Fitting a nanobody to the charged and nonpolar surface of a HigA antidote protein

The binding site on this bacterial HigA family addiction module antidote protein posed a mixed chemical problem. Its helices and loops placed acidic, basic and nonpolar side chains close together, so a binder had to cover greasy surface while compensating any polar groups that it stripped of water.

Target sequence: MKDLQDMVHGRKTRPAHPGEVISDILEDLEMTQTNFAEILGVSRRTVNEIIQGRRPVTVDMAIRIGKALGNGPQLWLNLQQKVDIWDAIQAHEEDYSKVTTIAS

Starting nanobody sequence: EVQLVESGGGVVQPGGSLRLSCAASGFTIRVSFMYWYRQAAGIERELIASIFARSDIEYADSVKGRFTISRDNSENTMYLQMNSLRAEDTGLYYCVKDGNSGDVLRIAFDVWGQGTLVTVSS

Structure prediction before any mutation:
């Protein structure tokens, strides 16, 4: 997965949460959250919380979603990681700036 | 067999518009990460746009506001609408499928089309 904003110019806005992407896909597939949850073998509440951005995509969920959609777990883990890194930097930037690089 | 066929390239004047198409077969474009790259003569390939879902579309700064990526799921086809074209947009345009797949035990490679030529000249 390639990301235009992280490579050259730095990111200026929060990355899309994986739940937003899942919501778009379900709309395109005309599939309910209930039917998707049945396919994944999880509760509807789990799917809803991920879609609303209140629950992260874990490794277990990434494997389930990636198999169901045929696009693999790594794509979903990368999306979750991007938002997690963004959120951490926004919350703790000053603390992270105190960490020095050993090799330079 | 995964295949990508670009079309819609041609010669246009500065300020003009073109719409590129990428017809996909052997996979479902709806659930794939898709990219547009371009390559001018003597320069490395440039990633210019990406799409996964409506909420996950990104553009290079060089094309923001002028180019629009989209897809038609019923036709299994990706598009690049290029407006306000400039001489520096001249190049060979490729559509690319991200290599990620449902097979967690294999490293998959990106699949590239053969490209469609865009020439912007007066």
């Amino acid at each position: 997965m390639k990301d235009l904003q992280d490579m050259v110019h730095g990111r200026k806005t929060r990355p899309a949460h994986p739940g937003e992407v899942i919501s778009d896909i379900l709309e395109d597939l005309e599939m309910t959250q209930t039917n998707f949850a049945e396919i994944l073998g999880v509760s509807r509440r789990t799917v809803n919380e991920i879609i609303q951005g209140r629950r992260p995509v874990t490794v277990d969920m990434a494997i389930r979603i990636g198999k169901a959609l045929g696009n693999g777990p790594q794509l979903w883990l990368n999306l979750q990681q991007k938002v997690d890194i963004w959120d951490a930097i926004q919350a703790h930037e000053e603390d992270y700036s105190k960490v020095t690089t050993i090799a330079s | 067999e995964v295949q990508l066929v670009e079309s819609g390239g041609g010669v246009v004047q500065p300020g003009g518009s073109l719409r590129l198409s990428c017809a996909a077969s052997g996979f479902t474009i709806r659930v794939s990460f898709m990219y547009w790259y371009r390559q001018a003569a003597g320069i490395e390939r440039e990633l210019i746009a990406s799409i996964f879902a409506r909420s996950d579309i990104e553009y290079a700064d060089s094309v923001k506001g002028r180019f629009t990526i989209s897809r038609d799921n019923s036709e299994n086809t990706m598009y690049l609408q290029m407006n306000s074209l400039r001489a520096e947009d001249t190049g060979l345009y490729y559509c690319v499928k991200d290599g990620n797949s449902g097979d967690v035990l294999r490293i998959a490679f990106d699949v590239w089309g053969q490209g469609t030529l865009v020439t912007v000249s007066s």

All structures and binding effects described here came from computation, not experiment. Residues were numbered sequentially along each chain, without an antibody numbering scheme.

In the starting model, the nanobody's second binding loop, CDR2, lay against the target helix bearing Val21, Asp24, Glu27 and Asp28. CDR1 reached target Asp28, Asn71 and Leu75, while CDR3 met the target's N-terminus and the stretch from Gly70 to Pro73. Each trial was compared with the parent sequence, meaning the best design up to that point, and changes were carried forward only where stated.

In trial 1, A53Y was computed to be unfavorable. Binder Ala53 had rested against target Val21 and Asp24, and the tyrosine variant could not be placed reliably. A methyl group so close to the helix probably occupied a space too small for an aromatic ring.

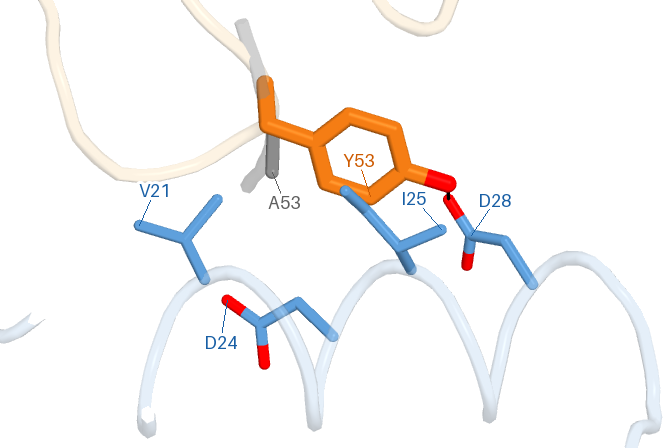
A53Y beside target Val21, Asp24, Ile25 and Asp28, with the old side chain in gray, the new one in orange and target residues in blue. Dashes in these pictures mark polar contacts in a single prediction; the discussion ignores those that don't recur across predictions.

Trial 2 combined F33P+S55G and came out far behind in the prediction. Binder Phe33 had touched target Met1 and Leu75, while Ser55 had hydrogen-bonded to target Glu20 and Asp24. No dependable model of the complex emerged. Proline restricts a backbone and glycine loosens it, so either could have disturbed its loop in addition to removing contacts.

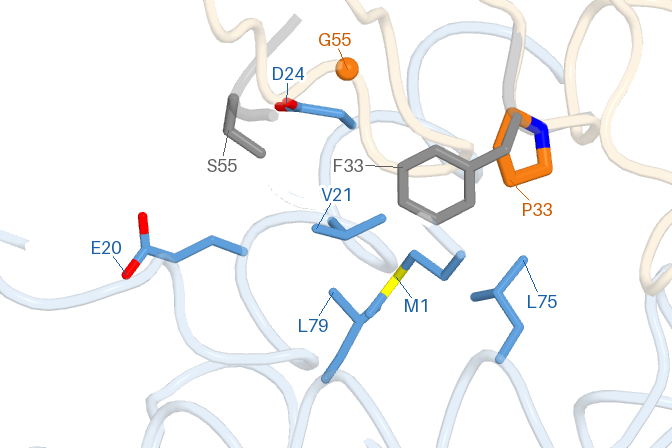
F33P+S55G laid onto the parent's pose, near target Met1, Glu20, Asp24 and Leu75.

For V31Q, in trial 3, the predicted effect was neutral. The backbone of binder Val31 had hydrogen-bonded to target Asn71, whereas the glutamine lay against target Leu75. Because the nanobody also adopted a different pose, the comparison said little about the side chain's fit in its original surroundings.

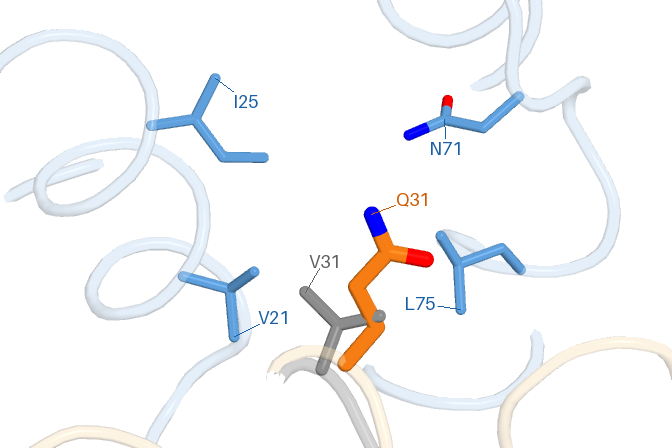
V31Q with the old binder laid onto the new pose, near target Val21, Ile25, Asn71 and Leu75.

Trial 4 introduced F33L, which outperformed the parent sequence by a wide margin in silico. In CDR1, leucine kept the contact with target Leu75 and gave up that with Met1. Binder Val31 and Asn100 gained packing against target Asn71 and Gln74, respectively, although binder Arg30, Tyr35 and Leu47 lost contacts. The smaller nonpolar side chain may have let the neighboring loops settle more comfortably. F33L was carried forward.

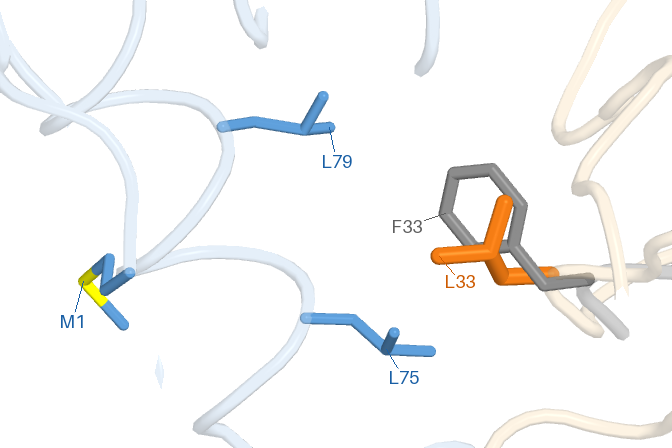
F33L with target Met1, Leu75 and Leu79.

The pair F52W+S55V left the prediction essentially unchanged in trial 5. Binder Trp52 covered the same target residues as phenylalanine: Val21, Leu75, Trp76 and Leu79. Binder Val55 replaced serine's hydrogen bonds to target Asp24 with broader packing along the helix, and binder Arg30 gained a salt bridge to target Asp28. Gains and losses may have canceled.

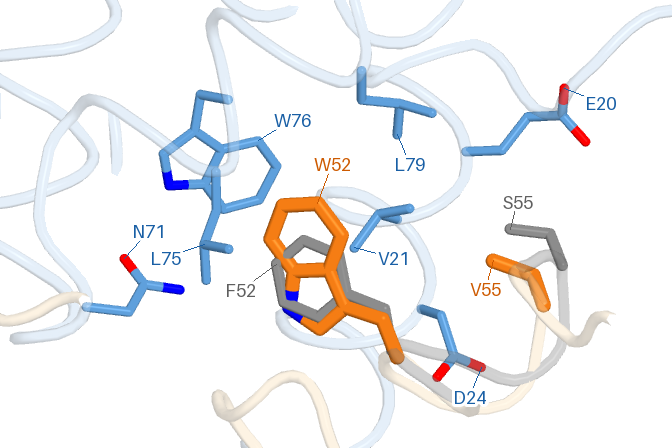
F52W+S55V among target Glu20, Val21, Asp24, Leu75, Trp76 and Leu79.

In trial 6, L33I came out level with the parent sequence in the prediction. Isoleucine retained target Leu75 and also reached Met1, while binder Asp98 gained a salt bridge to target Lys2. The added contacts brought no clear benefit, suggesting that either aliphatic isomer suited this position.

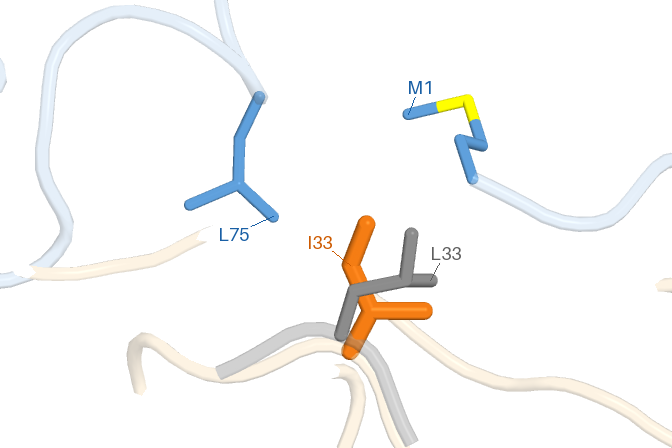
L33I beside target Met1 and Leu75.

Trial 7 tested N100L, which was computed to be neutral. Like the asparagine in CDR3, leucine lay against target Gln74 and Leu75, and it added target Met1. As in the preceding trial, more contact with the target's N-terminal residue appeared to be worth little.

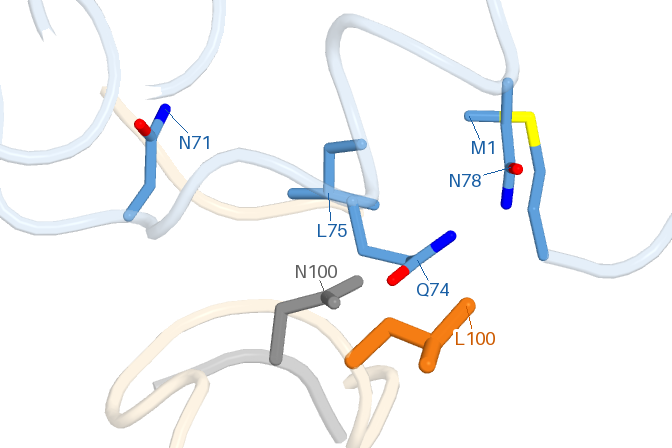
N100L near target Met1, Gln74 and Leu75.

With R54H, the variant in trial 8 was expected to be a weaker binder. Arg54 in CDR2 had formed salt bridges with target Asp24, Glu27 and Asp28, but histidine only grazed Asp24. Being shorter and mostly uncharged at neutral pH, it presumably lacked both the reach and the charge to serve this acidic cluster.

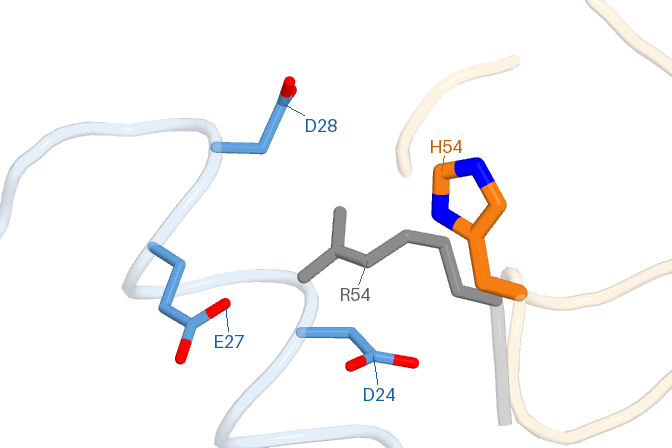
R54H facing target Asp24, Glu27 and Asp28.

Trial 9 joined F52L+S101T, and the predicted effect was positive. Binder Leu52 kept target Val21 and Leu75, left Trp76 and Leu79, and picked up Ile25. Binder Thr101 made a backbone-to-backbone hydrogen bond with target Gly72, which serine had only brushed. Leucine may have fitted the aliphatic patch better, although this trial alone could not divide the credit. Both changes entered the parent sequence.

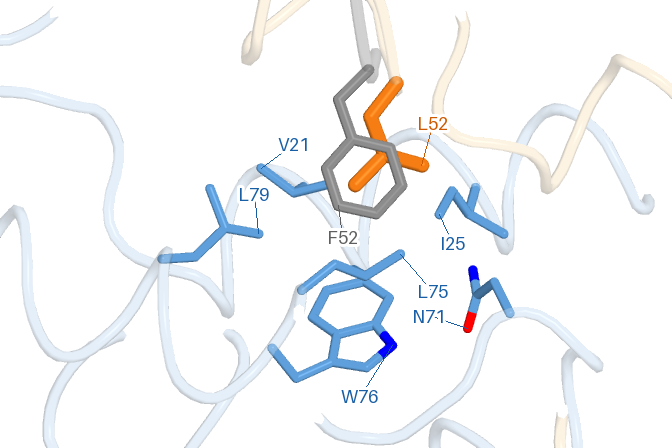
F52L among target Val21, Ile25, Leu75, Trp76 and Leu79.

In trial 10, D56V was computed to be strongly unfavorable. Asp56 in CDR2 had made only glancing contact with target Val21, Leu79 and Lys82, and valine settled against Val21. These contacts did not explain so large a penalty, though a lost attraction to the positive charge of Lys82 was one possibility.

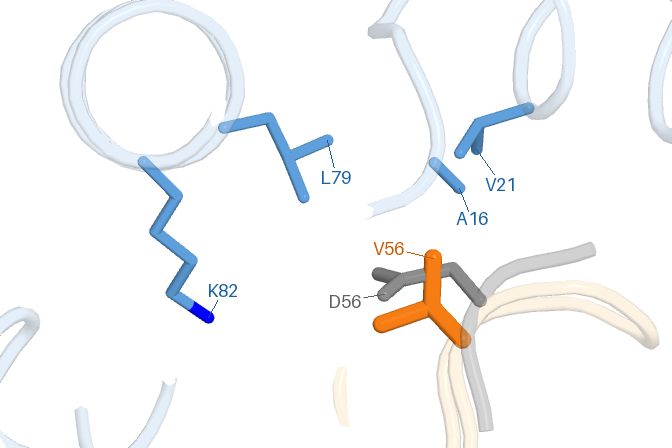
D56V near target Ala16, Val21, Leu79 and Lys82.

S55N, the change in trial 11, underperformed in silico. In this parent, binder Ser55 hydrogen-bonded to the backbone of target Val21 and held target Asp24 through both its backbone and its hydroxyl. Asparagine exchanged that arrangement for a bond to the backbone of target Glu20. The longer amide apparently could not reproduce serine's close fit.

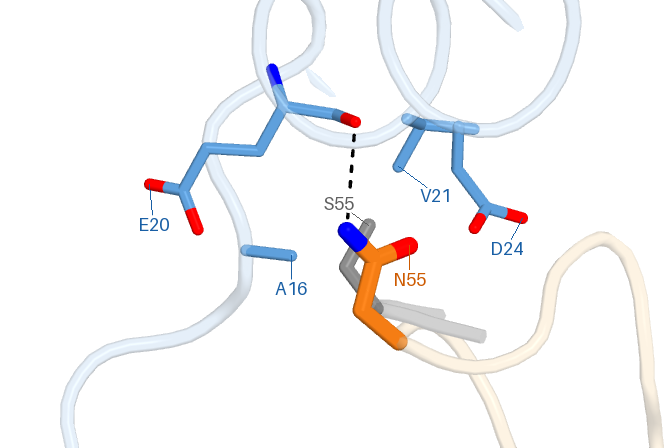
S55N beside target Glu20, Val21 and Asp24.

Trial 12 paired R54Y+V104I, with a large negative predicted effect. Binder Tyr54 lost the salt bridges to the acidic cluster and scarcely reached target Asp24, while its neighbor Ala53 also lost packing there. In CDR3, Ile104 met target Pro73 just as valine had. The contacts therefore pointed toward position 54 as the likelier cause.

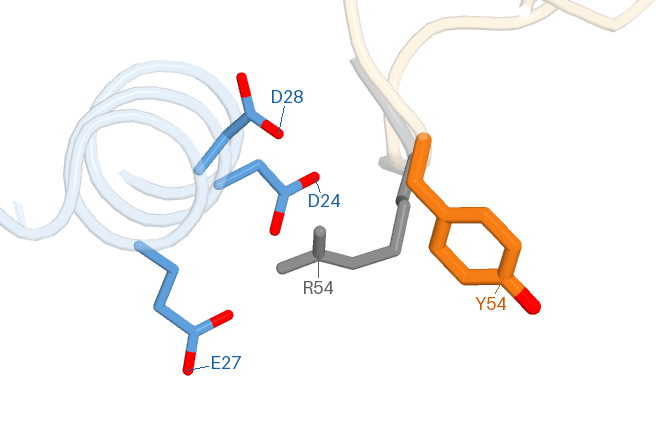
R54Y with target Asp24, Glu27 and Asp28.

Taken alone in trial 13, R54Y again came out far behind in the prediction. The same salt bridges disappeared, and new interactions of binder Arg30 and Asn73 with target Asp28 did not make up the difference. Tyrosine was thus sufficient for a large penalty, probably because a neutral ring could not complement closely spaced carboxylates.

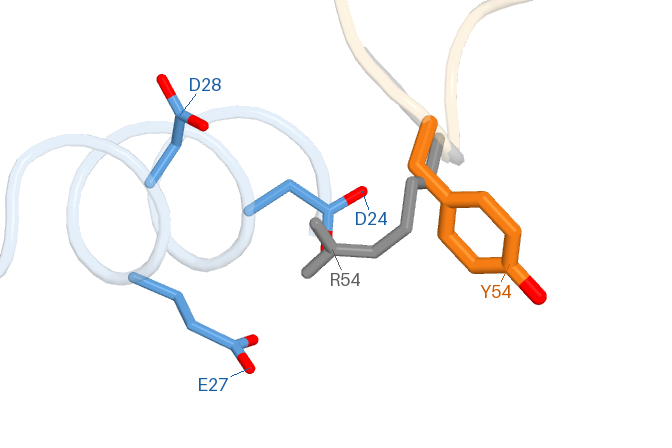
R54Y as a single change, facing target Asp24, Glu27 and Asp28.

In trial 14, R54Y+N100Q underperformed the parent sequence in silico. Binder Tyr54 again lacked the salt bridges, while Gln100 rested against target Gln74, which asparagine had only skimmed in this parent. The penalty was milder than with R54Y alone, so the longer amide may have recovered part of the loss.

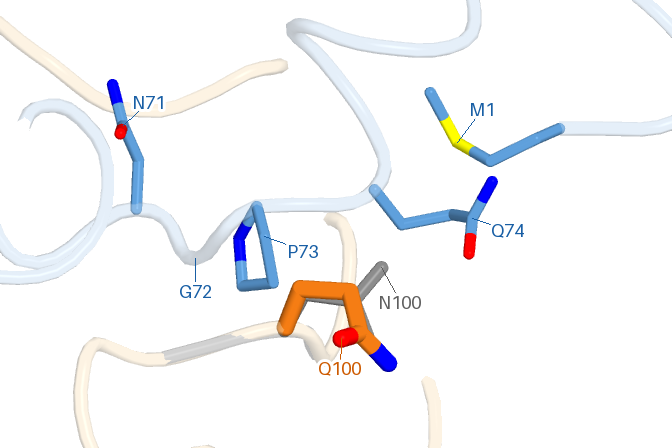
N100Q near target Asn71, Gly72, Pro73 and Gln74.

Trial 15 made the change T28D, which was computed to be favorable. Thr28 in CDR1 had no consistent target contact, and the aspartate only brushed target Leu29. Nearby, however, binder Arg30 gained packing against target Asp28 and a hydrogen bond to its backbone. The benefit may therefore have been indirect, arising from the positioning of the loop. T28D was retained.

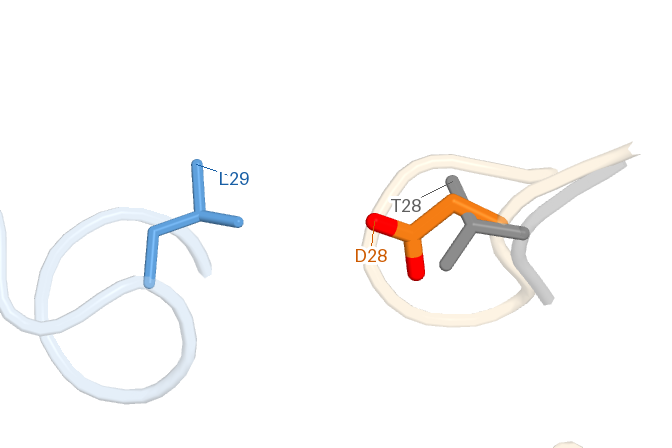
T28D beside target Leu29.

The reversion T101S made no appreciable difference to the prediction in trial 16. Binder Ser101 kept the backbone hydrogen bond to target Gly72, although binder Asp56 lost a salt bridge to target Lys82. Threonine's extra methyl group seemed dispensable, which hinted that F52L had supplied the gain in trial 9.

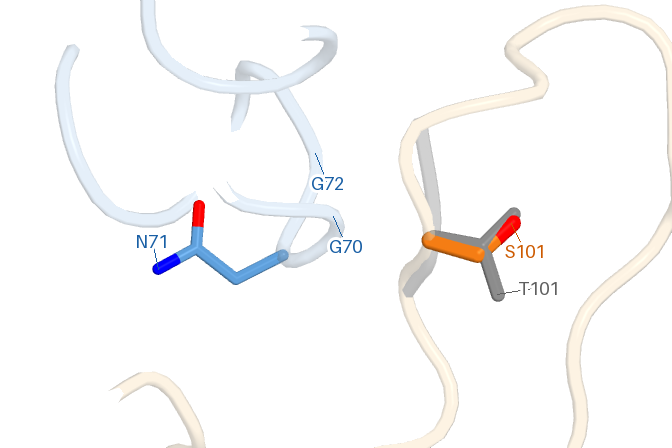
T101S along target Gly70, Asn71 and Gly72.

In trial 17, R30Y was expected to give a much weaker binder. Tyrosine preserved the CDR1 contact with target Leu29 but lost arginine's packing and hydrogen bond at target Asp28. Binder Val31 also parted from target Leu69. A flexible, positive side chain probably suited this acidic end of the helix better than a rigid ring.

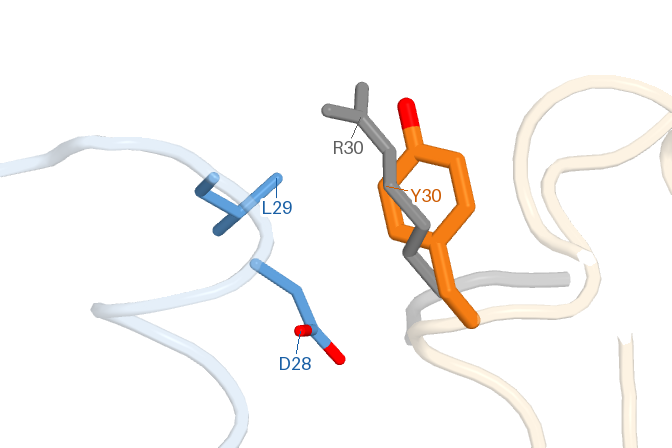
R30Y beside target Asp28 and Leu29.

For L52H+D98E, in trial 18, the predicted effect was strongly negative. Binder Leu52 had nestled against target Val21 and Ile25, whereas Asp98 in CDR3 had hardly touched target Asn71. The variant yielded no trustworthy pose. A polar histidine on the nonpolar patch was a plausible cause, but neither change was tested alone.

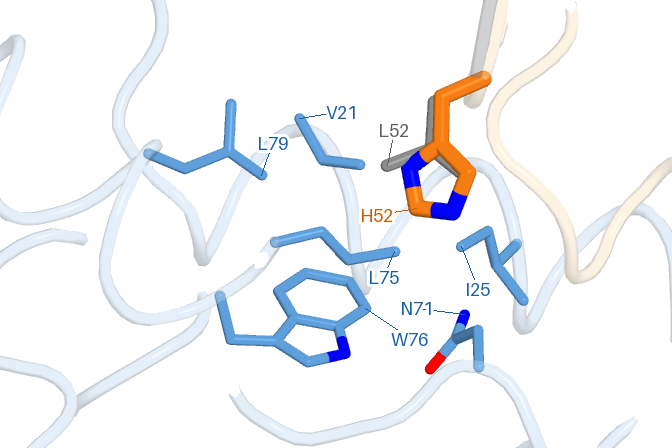
L52H laid onto the parent's pose, near target Val21, Ile25 and Leu75.

Trial 19 combined R30Q+E58Q and came out behind in the prediction. Binder Gln30 kept target Leu29 but lost Asp28, while Gln58 traded salt bridges with target Arg11 and Lys82 for contact with Leu4. Binder Leu33, Leu52 and Asp56 lost contacts as well. Removing either charge could have contributed to the result.

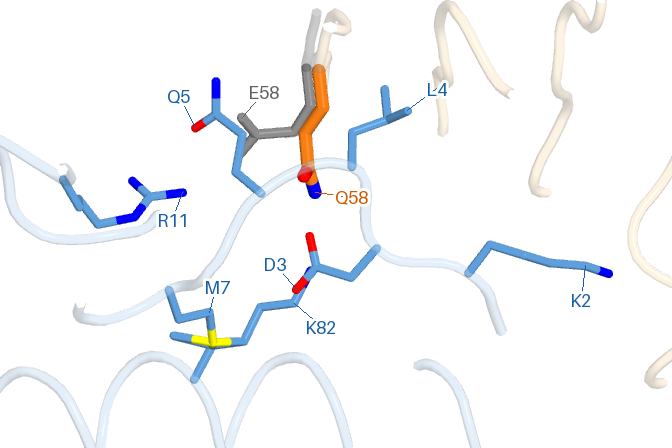
E58Q near target Leu4, Arg11 and Lys82.

The best design overall carried T28D+F33L+F52L+S101T. It was expected to be a much stronger binder than the starting nanobody, and its interface was modeled with confidence.

Final nanobody sequence: EVQLVESGGGVVQPGGSLRLSCAASGFDIRVSLMYWYRQAAGIERELIASILARSDIEYADSVKGRFTISRDNSENTMYLQMNSLRAEDTGLYYCVKDGNTGDVLRIAFDVWGQGTLVTVSS

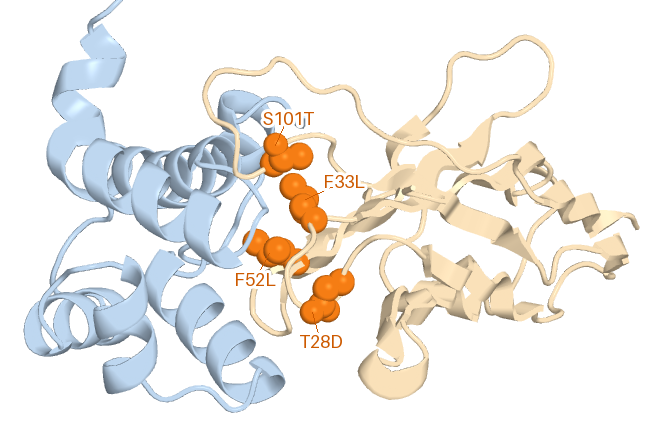
The whole final complex, with the target in pale blue, the binder in pale orange and the side chains that differ from the start as orange spheres.

Taken together, the predictions favored a binder that matched the target's charges locally. Binder Arg54 paired with target Asp24, Glu27 and Asp28, and binder Arg30 lay against target Asp28 and Leu29. Every variant that replaced either arginine fell behind. Binder Asp56 and Glu58 supplied the opposite charge, both pairing with target Lys82 and the glutamate also with Arg11, although Glu58 was never changed alone. Aspartate at binder position 28 appeared to help from the edge of the interface.

On the nonpolar surface, the predictions favored aliphatic side chains of moderate size: leucine or isoleucine at binder position 33 against target Leu75, and probably leucine at position 52 against target Val21 and Ile25. Close to the helix they favored the binder's small Ala53 and Ser55, though valine at 55 was tolerated alongside Trp52. Either serine or threonine at binder position 101 supported the backbone bond to target Gly72. They argued against a bulky ring at binder position 53, asparagine at 55, valine at 56 and neutral replacements for the two arginines, and they gave no clear reward for extra contact with target Met1.